# Mutating a minibinder against a DUF3888 domain-containing protein

The target is a DUF3888 domain-containing protein from Bacillales.

Target sequence: MKKIIISLFLLTSLIIFSEYAQAGTEYTPQNQYPNIMERAFLRELGPSILEAMFANGDKQLFNSERIEKIVSDEQDDHYEVTLRVIGYEGSFNPPYKLIRITFQIPGVNYSGKNSVFSYSHRFINLHELRELTKYSN

Starting binder sequence: MSDDEADALEFLEGSRKTVRDEAIQLQDFVRKFGAGDENAIDFKELYEEAVATYEERKRRVYR

A model of the two together, with the target as the first chain:
Amino acid sequence: MKKIIISLFLLTSLIIFSEYAQAGTEYTPQNQYPNIMERAFLRELGPSILEAMFANGDKQLFNSERIEKIVSDEQDDHYEVTLRVIGYEGSFNPPYKLIRITFQIPGVNYSGKNSVFSYSHRFINLHELRELTKYSN
Amino acid sequence: MSDDEADALEFLEGSRKTVRDEAIQLQDFVRKFGAGDENAIDFKELYEEAVATYEERKRRVYR
């Protein structure tokens, strides 16, 4: 019994370590304020966020941007950055949207524009708005 | 303070912060893509409307 438990623990540890050792994926905690690096990176991405929103029919102002996930693809030598923002009308008026964008960095052909891998949006209510803006700058 | 007054003050403070942040977003967009960019023109109009709305809210709160 003790030998079986030790073997199971070692096997479980290998599975967990393998998942954490999956190369090139990092998740950013959403239950704390963004650090200086995340804020600086989000500022640099600001024009690309607005461009992506307008290209997808969301001609809106935004706030509460957060990095959610960064994938490093060493095979193709790029990063895939998933972020989200809150879209709103006028001076912080409804309807509110959760907008999620994944950029490829660097963009295709090094044009100075980041390429958009995915774009999604959905309407949110005030409860979800308050939760999503709780730890945003 | 009533719940309605607290909500109005919360929205006013939120509007003030977002107008400031949106000015920075517009500035950065113009630097990257140029003031003549079609989206920069649209964003400038949206920003100006947001400022006007914020100023109207402020007047209603602080008459």
């Amino acid at each position: 019994m003790k030998k079986i438990i030790i073997s199971l623990f070692l096997l479980t540890s290998l599975i967990i370590f393998s998942e954490y050792a999956q190369a090139g994926t990092e998740y950013t905690p959403q239950n704390q304020y963004p650090n200086i690096m995340e804020r600086a990176f989000l500022r640099e991405l600001g024009p690309s966020i607005l461009e992506a929103m307008f290209a997808n029919g969301d001609k809106q102002l935004f706030n509460s941007e957060r990095i959610e996930k960064i994938v490093s693809d060493e095979q193709d030598d790029h990063y895939e950055v998933t972020l989200r923002v809150i879209g709103y009308e006028g001076s912080f008026n409804p309807p509110y949207k959760l907008i999620r964008i994944t950029f490829q960095i660097p963009g295709v052909n090094y044009s100075g524009k980041n390429s958009v891998f995915s774009y999604s949006h959905r309407f949110i209510n005030l409860h979800e708005l308050r939760e999503l803006t709780k730890y945003s700058n | 303070m009533s719940d309605d007054e607290a909500d109005a003050l919360e929205f006013l403070e939120g509007s003030r912060k977002t107008v400031r942040d949106e000015a920075i977003q517009l500035q950065d967009f113009v630097r990257k893509f140029g003031a003549g960019d079609e989206n920069a023109i649209d964003f400038k109009e949206l920003y100006e409307e947001a400022v006007a709305t914020y100023e109207e809210r402020k007047r209603r709160v602080y008459r």

All structures and outcomes here are computed predictions, plausible but untested by experiment.

## Round 1: Gln25→Asp/Phe43→Thr

Making Gln25→Asp/Phe43→Thr in the starting binder, our first baseline, is expected to hurt badly. Gln25, on helix 1, lies against target Phe62 and hydrogen-bonds to its backbone, while Phe43, on helix 2, rests on target Leu50 and Leu61. The variant cannot be placed reliably on the target. Aspartate is shorter and lacks glutamine's amide, and threonine covers far less hydrophobic surface than phenylalanine, so either could be responsible.

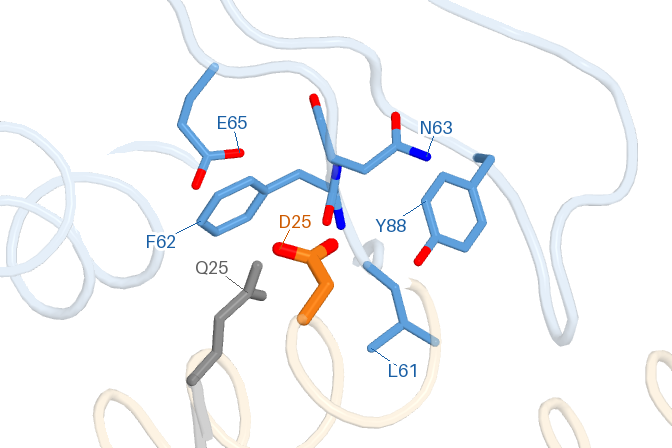
Gln25→Asp overlaid on the baseline pose, with the old side chain gray, the new one orange, and target Leu61, Phe62, Asn63, Glu65 and Tyr88 blue. Each close-up shows one of several predicted models, with close polar atoms joined by dashes; the description keeps to bonds found in a majority of the models.

## Round 2: Phe33→His/Asn39→Asp

Phe33→His/Asn39→Asp is expected to hurt severely. In the baseline, Phe33 on helix 1 covers target Pro47, Glu51 and Lys113, and Asn39 on helix 2 meets target Phe54. No dependable binding arrangement emerges for the variant. A more polar ring and a new charge beside an aromatic surface may both fit poorly, but their effects cannot be separated.

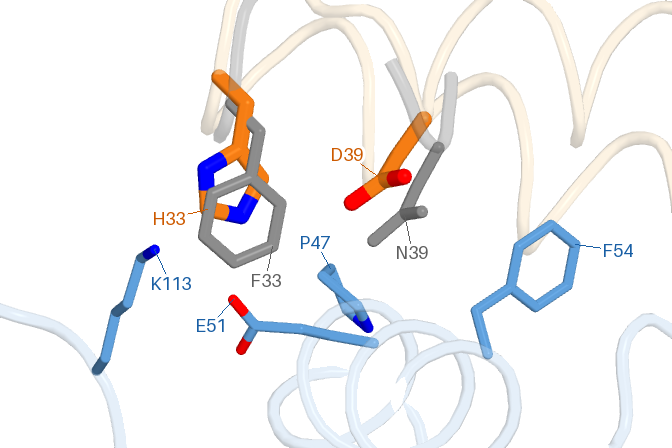
Phe33→His/Asn39→Asp overlaid on the baseline pose, near target Pro47, Glu51, Phe54 and Lys113.

## Round 3: Phe33→Met/Phe43→Tyr

Together, Phe33→Met/Phe43→Tyr are expected to hurt a great deal. The binder's placement becomes uncertain, so only the old contacts offer clues. Methionine replaces the flat ring over target Pro47 with a flexible chain, and tyrosine brings a hydroxyl toward target Leu50 and Leu61, where burying it may be costly.

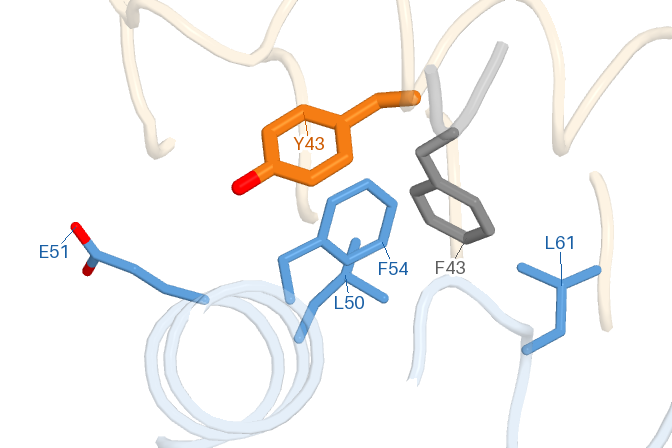
Phe43→Tyr with target Leu50, Glu51, Phe54 and Leu61.

## Round 4: Lys17→Ser

Lys17→Ser is expected to make little difference, and the baseline stays. Lys17, on helix 1, only grazes target Asn137, and serine finds no consistent partner. A hydrogen bond from binder Ser15 to target Ser91 also disappears, suggesting that neither interaction contributes much.

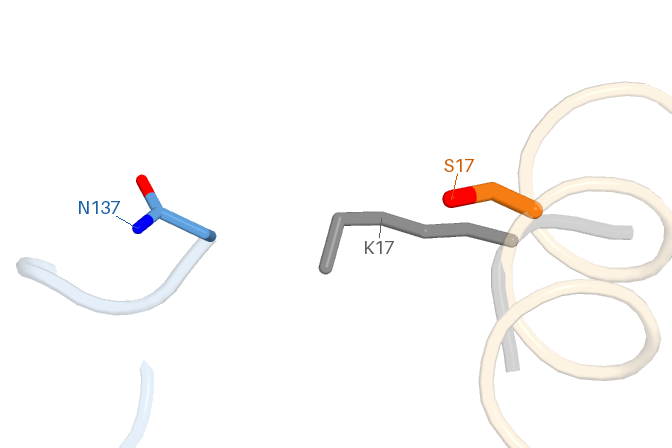
Lys17→Ser beside target Asn137.

## Round 5: Phe33→Asp/Phe43→Tyr

The combination Phe33→Asp/Phe43→Tyr is expected to hurt heavily. The model finds no convincing way to seat this binder. Aspartate would remove the ring from target Pro47 and put negative charge near target Glu51, while tyrosine again adds polarity beside the target's leucines. Tyrosine is not tested alone, so its share of the damage is unknown.

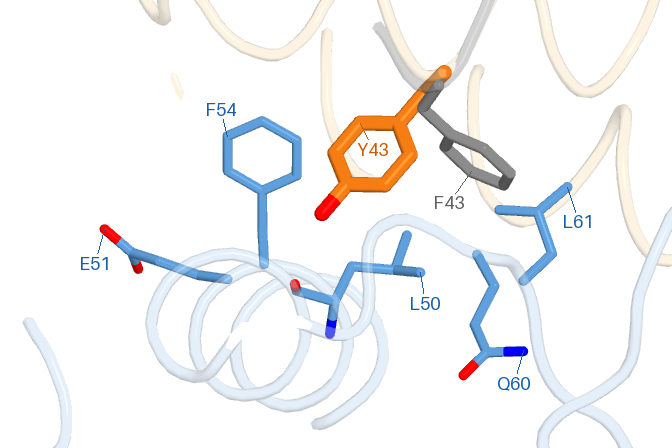
Phe43→Tyr among target Leu50, Glu51, Phe54, Gln60 and Leu61.

## Round 6: Ser15→Glu/Asn39→Leu

No real change is expected from Ser15→Glu/Asn39→Leu, and neither is kept. On helix 1, Glu15 still hydrogen-bonds to target Ser91 but loses serine's bond to that residue's backbone. Binder Leu39 keeps the contact with target Phe54 and adds Glu51.

Elsewhere, binder Ala50 reaches target Gly90, while binder Ile24 leaves target Arg43, binder Phe29 leaves target Glu51, and binder Asp42 loses its salt bridge to target Lys59. The gains and losses may simply cancel.

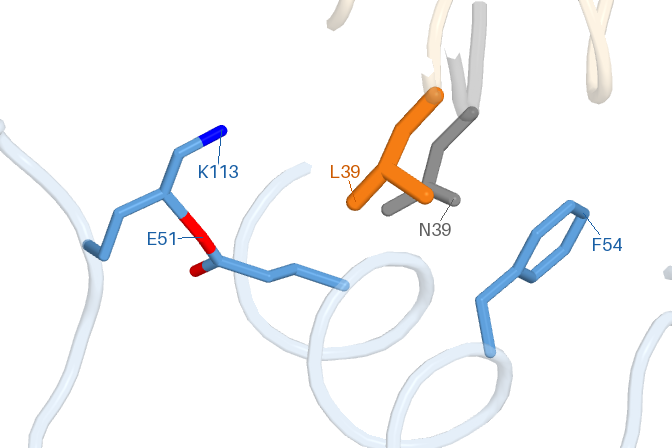
Asn39→Leu with target Glu51, Phe54 and Lys113.

## Round 7: Thr18→Leu

Thr18→Leu is expected to help, and it joins the baseline. Threonine at this helix 1 position touches only target Tyr88, whereas leucine also reaches Ser91 and Phe92. A longer, nonpolar side chain probably suits this aromatic patch better. That appears to outweigh losing hydrogen bonds from binder Ser15 and Arg57 to target Ser91, along with binder Phe33's contact with target Lys113.

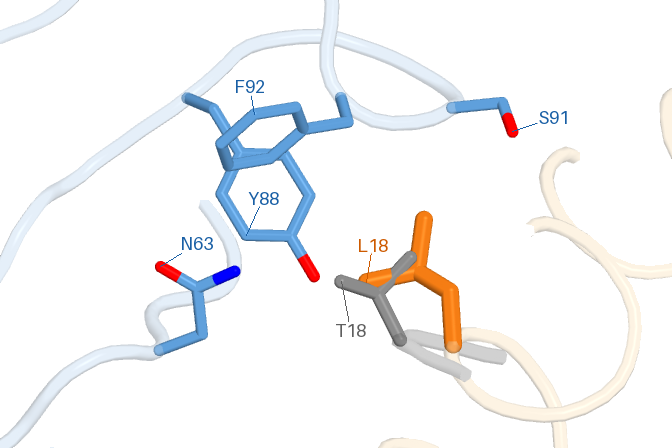
Thr18→Leu among target Asn63, Tyr88, Ser91 and Phe92.

## Round 8: Ile24→Asp/Asn39→Leu

On the new baseline, Ile24→Asp/Asn39→Leu is expected to hurt, so it is dropped. Ile24, on helix 1, leans on target Arg43, but aspartate hardly reaches it despite their opposite charges. Binder Leu39 again adds target Glu51 to its Phe54 contact. Looser packing at Arg43 might matter in this combination, though the contacts do not single out either mutation.

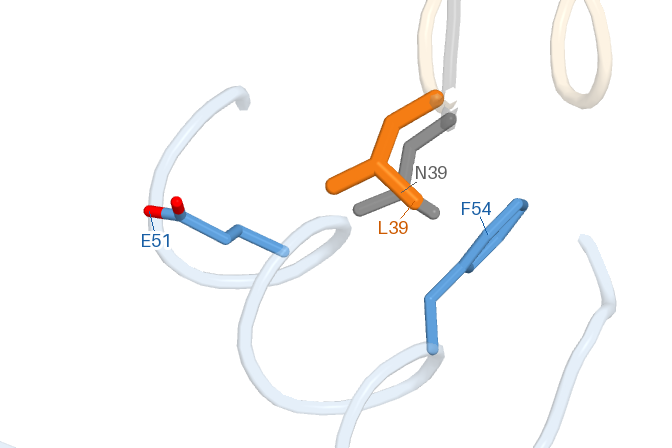
Asn39→Leu next to target Glu51 and Phe54.

## Round 9: Leu18→Tyr/Phe29→Ile

Leu18→Tyr/Phe29→Ile is expected to hurt sharply. Baseline Leu18 fits against target Tyr88, Ser91 and Phe92, and Phe29, further along helix 1, spans target Pro47, Leu50 and Glu51. The variant has no trustworthy predicted position. Tyrosine may be too bulky for the first site, or branched isoleucine too short for the second.

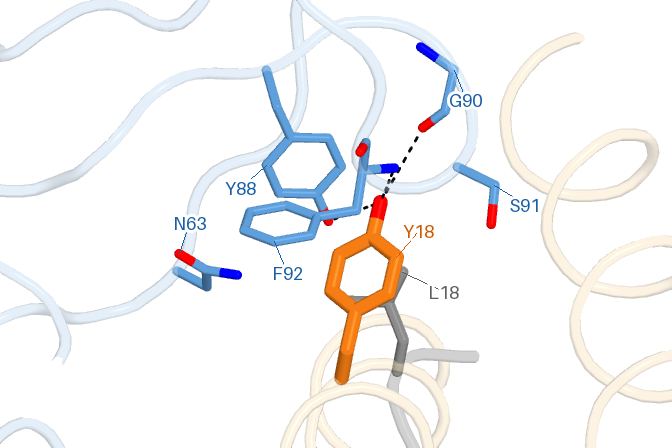
Leu18→Tyr with target Asn63, Tyr88, Gly90, Ser91 and Phe92.

## Round 10: Phe29→His

By itself, Phe29→His is expected to hurt, and phenylalanine stays. Its broad contact with target Pro47, Leu50 and Glu51 shrinks to a light brush against Leu50, and the binder shifts. Histidine is also a flat ring, so the position seems to depend on phenylalanine's size and hydrophobicity.

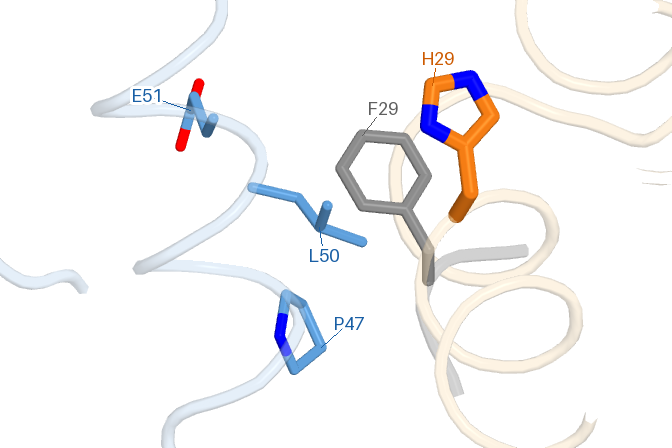
Phe29→His facing target Pro47, Leu50 and Glu51.

## Round 11: Glu22→Ile/Asp28→Leu

The helix 1 pair Glu22→Ile/Asp28→Leu is expected to hurt greatly. Binder Ile22 still touches target Leu61 but cannot make glutamate's hydrogen bond to target Tyr88. Binder Leu28 lies against target Arg43 and Pro47, giving up aspartate's salt bridge to that arginine. Losing the charge pairing is a plausible cause, although a branched side chain at position 22 could also contribute.

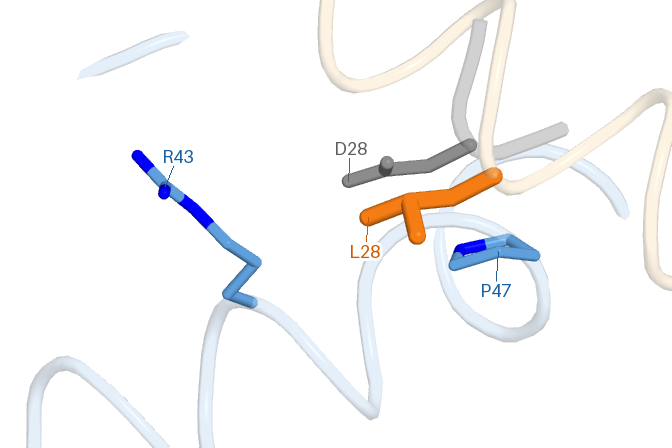
Asp28→Leu beside target Arg43 and Pro47.

## Round 12: Ile24→Asp/Phe43→Leu

Ile24→Asp/Phe43→Leu is expected to help, and both mutations carry forward. Binder Asp24 lies against target Arg43 as isoleucine does, and binder Leu43 keeps the baseline's contacts with target Leu50, Phe54 and Leu61. Elsewhere, binder Glu22 regains packing against target Tyr88, and binder Arg57 recovers its hydrogen bond to the backbone of target Ser91.

The unchanged partners explain little. Since Asp24 also appears in the unfavorable pair of round 8, a better fit for the smaller leucine is a reasonable but unproven guess.

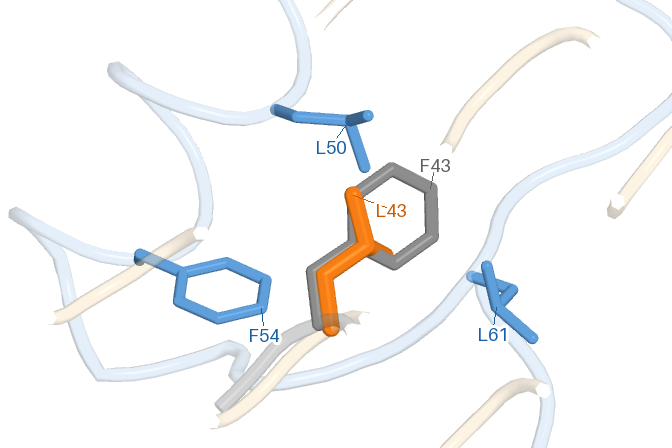
Phe43→Leu against target Leu50, Phe54 and Leu61.

## Round 13: Glu22→Gly/Thr53→Asp

Glu22→Gly/Thr53→Asp is expected to help a great deal, and this variant becomes the baseline. On helix 2, Thr53 merely rests against target Ser91. Aspartate keeps that contact and hydrogen-bonds to Ser91, including its backbone, and to target Asn93. A carboxylate is a good acceptor for the donors on such a loop.

Binder Gly22 gives up target Tyr88 and scarcely meets target Leu61. Meanwhile, binder Asp7 and Glu10 gain salt bridges to target Arg130, and binder Phe11 takes over target Phe92 from Leu18. Binder Leu43 and Leu46 lose target Leu61. Removing a side chain may let helix 1 settle differently, but neither mutation can be credited alone.

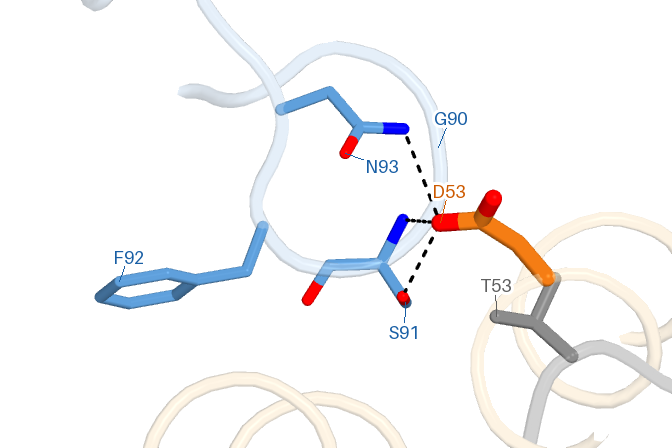
Thr53→Asp at target Gly90, Ser91, Phe92 and Asn93.

## Round 14: Tyr54→Asp

Tyr54→Asp is expected to hurt and is left out. Both side chains at this helix 2 position only skim target Ser91, so the direct contact does not explain the result.

The effect may be indirect: binder Glu10, Phe11 and Ser15 lose interactions with target Arg130, Leu126 and Ser91, respectively. New ones from binder Lys17, Leu18 and Ala50 to target Asn137, Phe92 and Gly90 apparently do not compensate.

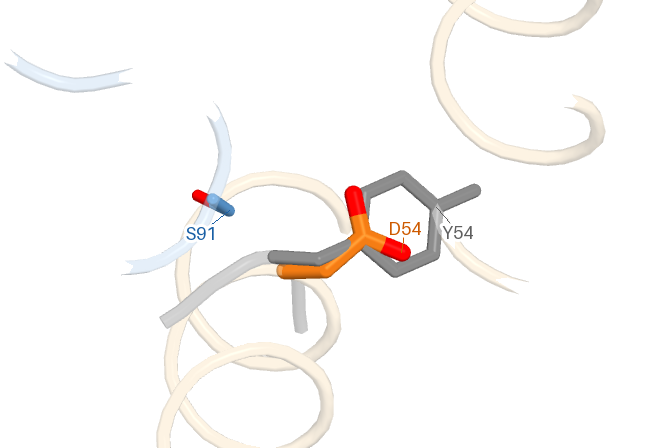
Tyr54→Asp near target Ser91.

## Round 15: Lys32→Ala/Phe33→Arg

The expected effect of Lys32→Ala/Phe33→Arg is roughly neutral, leaving the baseline in place. On helix 1, Ala32 retains target Pro47 but loses lysine's hydrogen bond to the backbone of target Gly112. Binder Arg33 trades Pro47 for a salt bridge with target Glu51, while sitting close to the like charge of target Lys113. Binder Asp42 gains target Phe54, and binder Asp28 loses target Pro47. The new salt bridge may offset the losses.

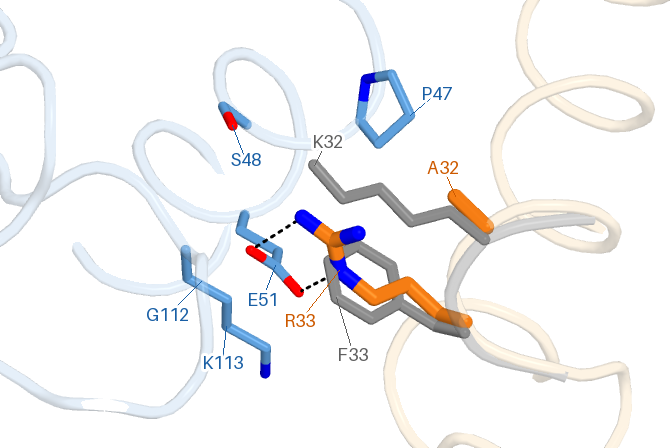
Lys32→Ala/Phe33→Arg with target Pro47, Ser48, Glu51, Gly112 and Lys113.

## Round 16: Asp7→Gln

Asp7→Gln is expected neither to help nor to hurt, and it is not adopted. Near the start of helix 1, aspartate's salt bridge with target Arg130 gives way to glancing contacts with target Leu126 and Arg130. That bridge looks dispensable, perhaps because binder Glu10 pairs with the same arginine.

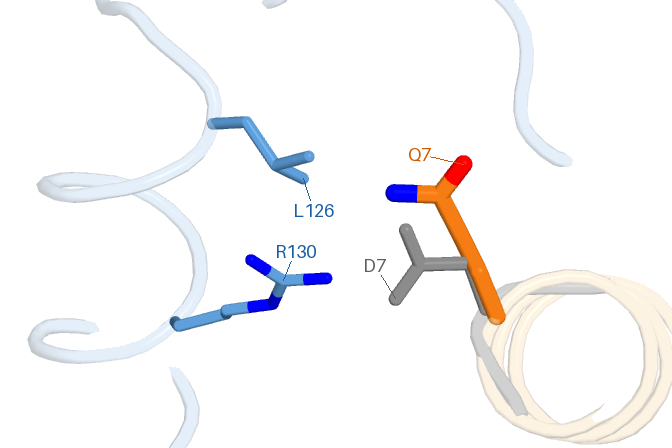
Asp7→Gln beside target Leu126 and Arg130.

## Final design: Thr18→Leu/Glu22→Gly/Ile24→Asp/Phe43→Leu/Thr53→Asp

The best design overall is the round 13 variant, which includes the mutations from rounds 7 and 12. It is predicted to be far better than the start, with a confidently modelled interface.

Final binder sequence: MSDDEADALEFLEGSRKLVRDGADQLQDFVRKFGAGDENAIDLKELYEEAVADYEERKRRVYR

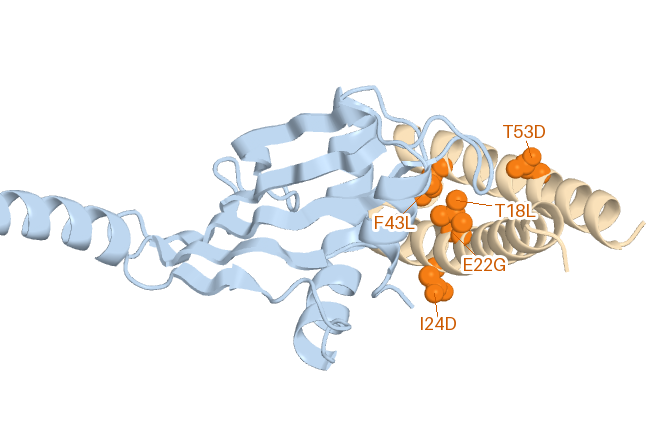
The whole final complex, with the target pale blue, the binder pale orange and the side chains that differ from the start as orange spheres.

## What this target wants from a binder

The predictions favor a hydrophobic center of well-sized side chains: binder Leu18 against target Tyr88, Phe29 over target Pro47 and Leu50, and Leu43 against target Leu50 and Phe54. Binder position 33 suits phenylalanine, although arginine is tolerated alongside Ala32.

Around that center, they favor polar groups with matching partners: binder Gln25 at the backbone of target Phe62, Asp28 at target Arg43, and Asp53 at target Ser91 and Asn93, the last in combination with binder Gly22. Support for these comes from paired mutations, as it does for Leu43 and its companion Asp24. Binder positions 7 and 17 appear more forgiving.

The predictions argue against histidine at binder position 29 and aspartate at 54. They also disfavor the tested combinations that shorten Gln25, remove Asp28's charge, put tyrosine at 18, put threonine or tyrosine at 43, or put histidine, methionine or aspartate at 33.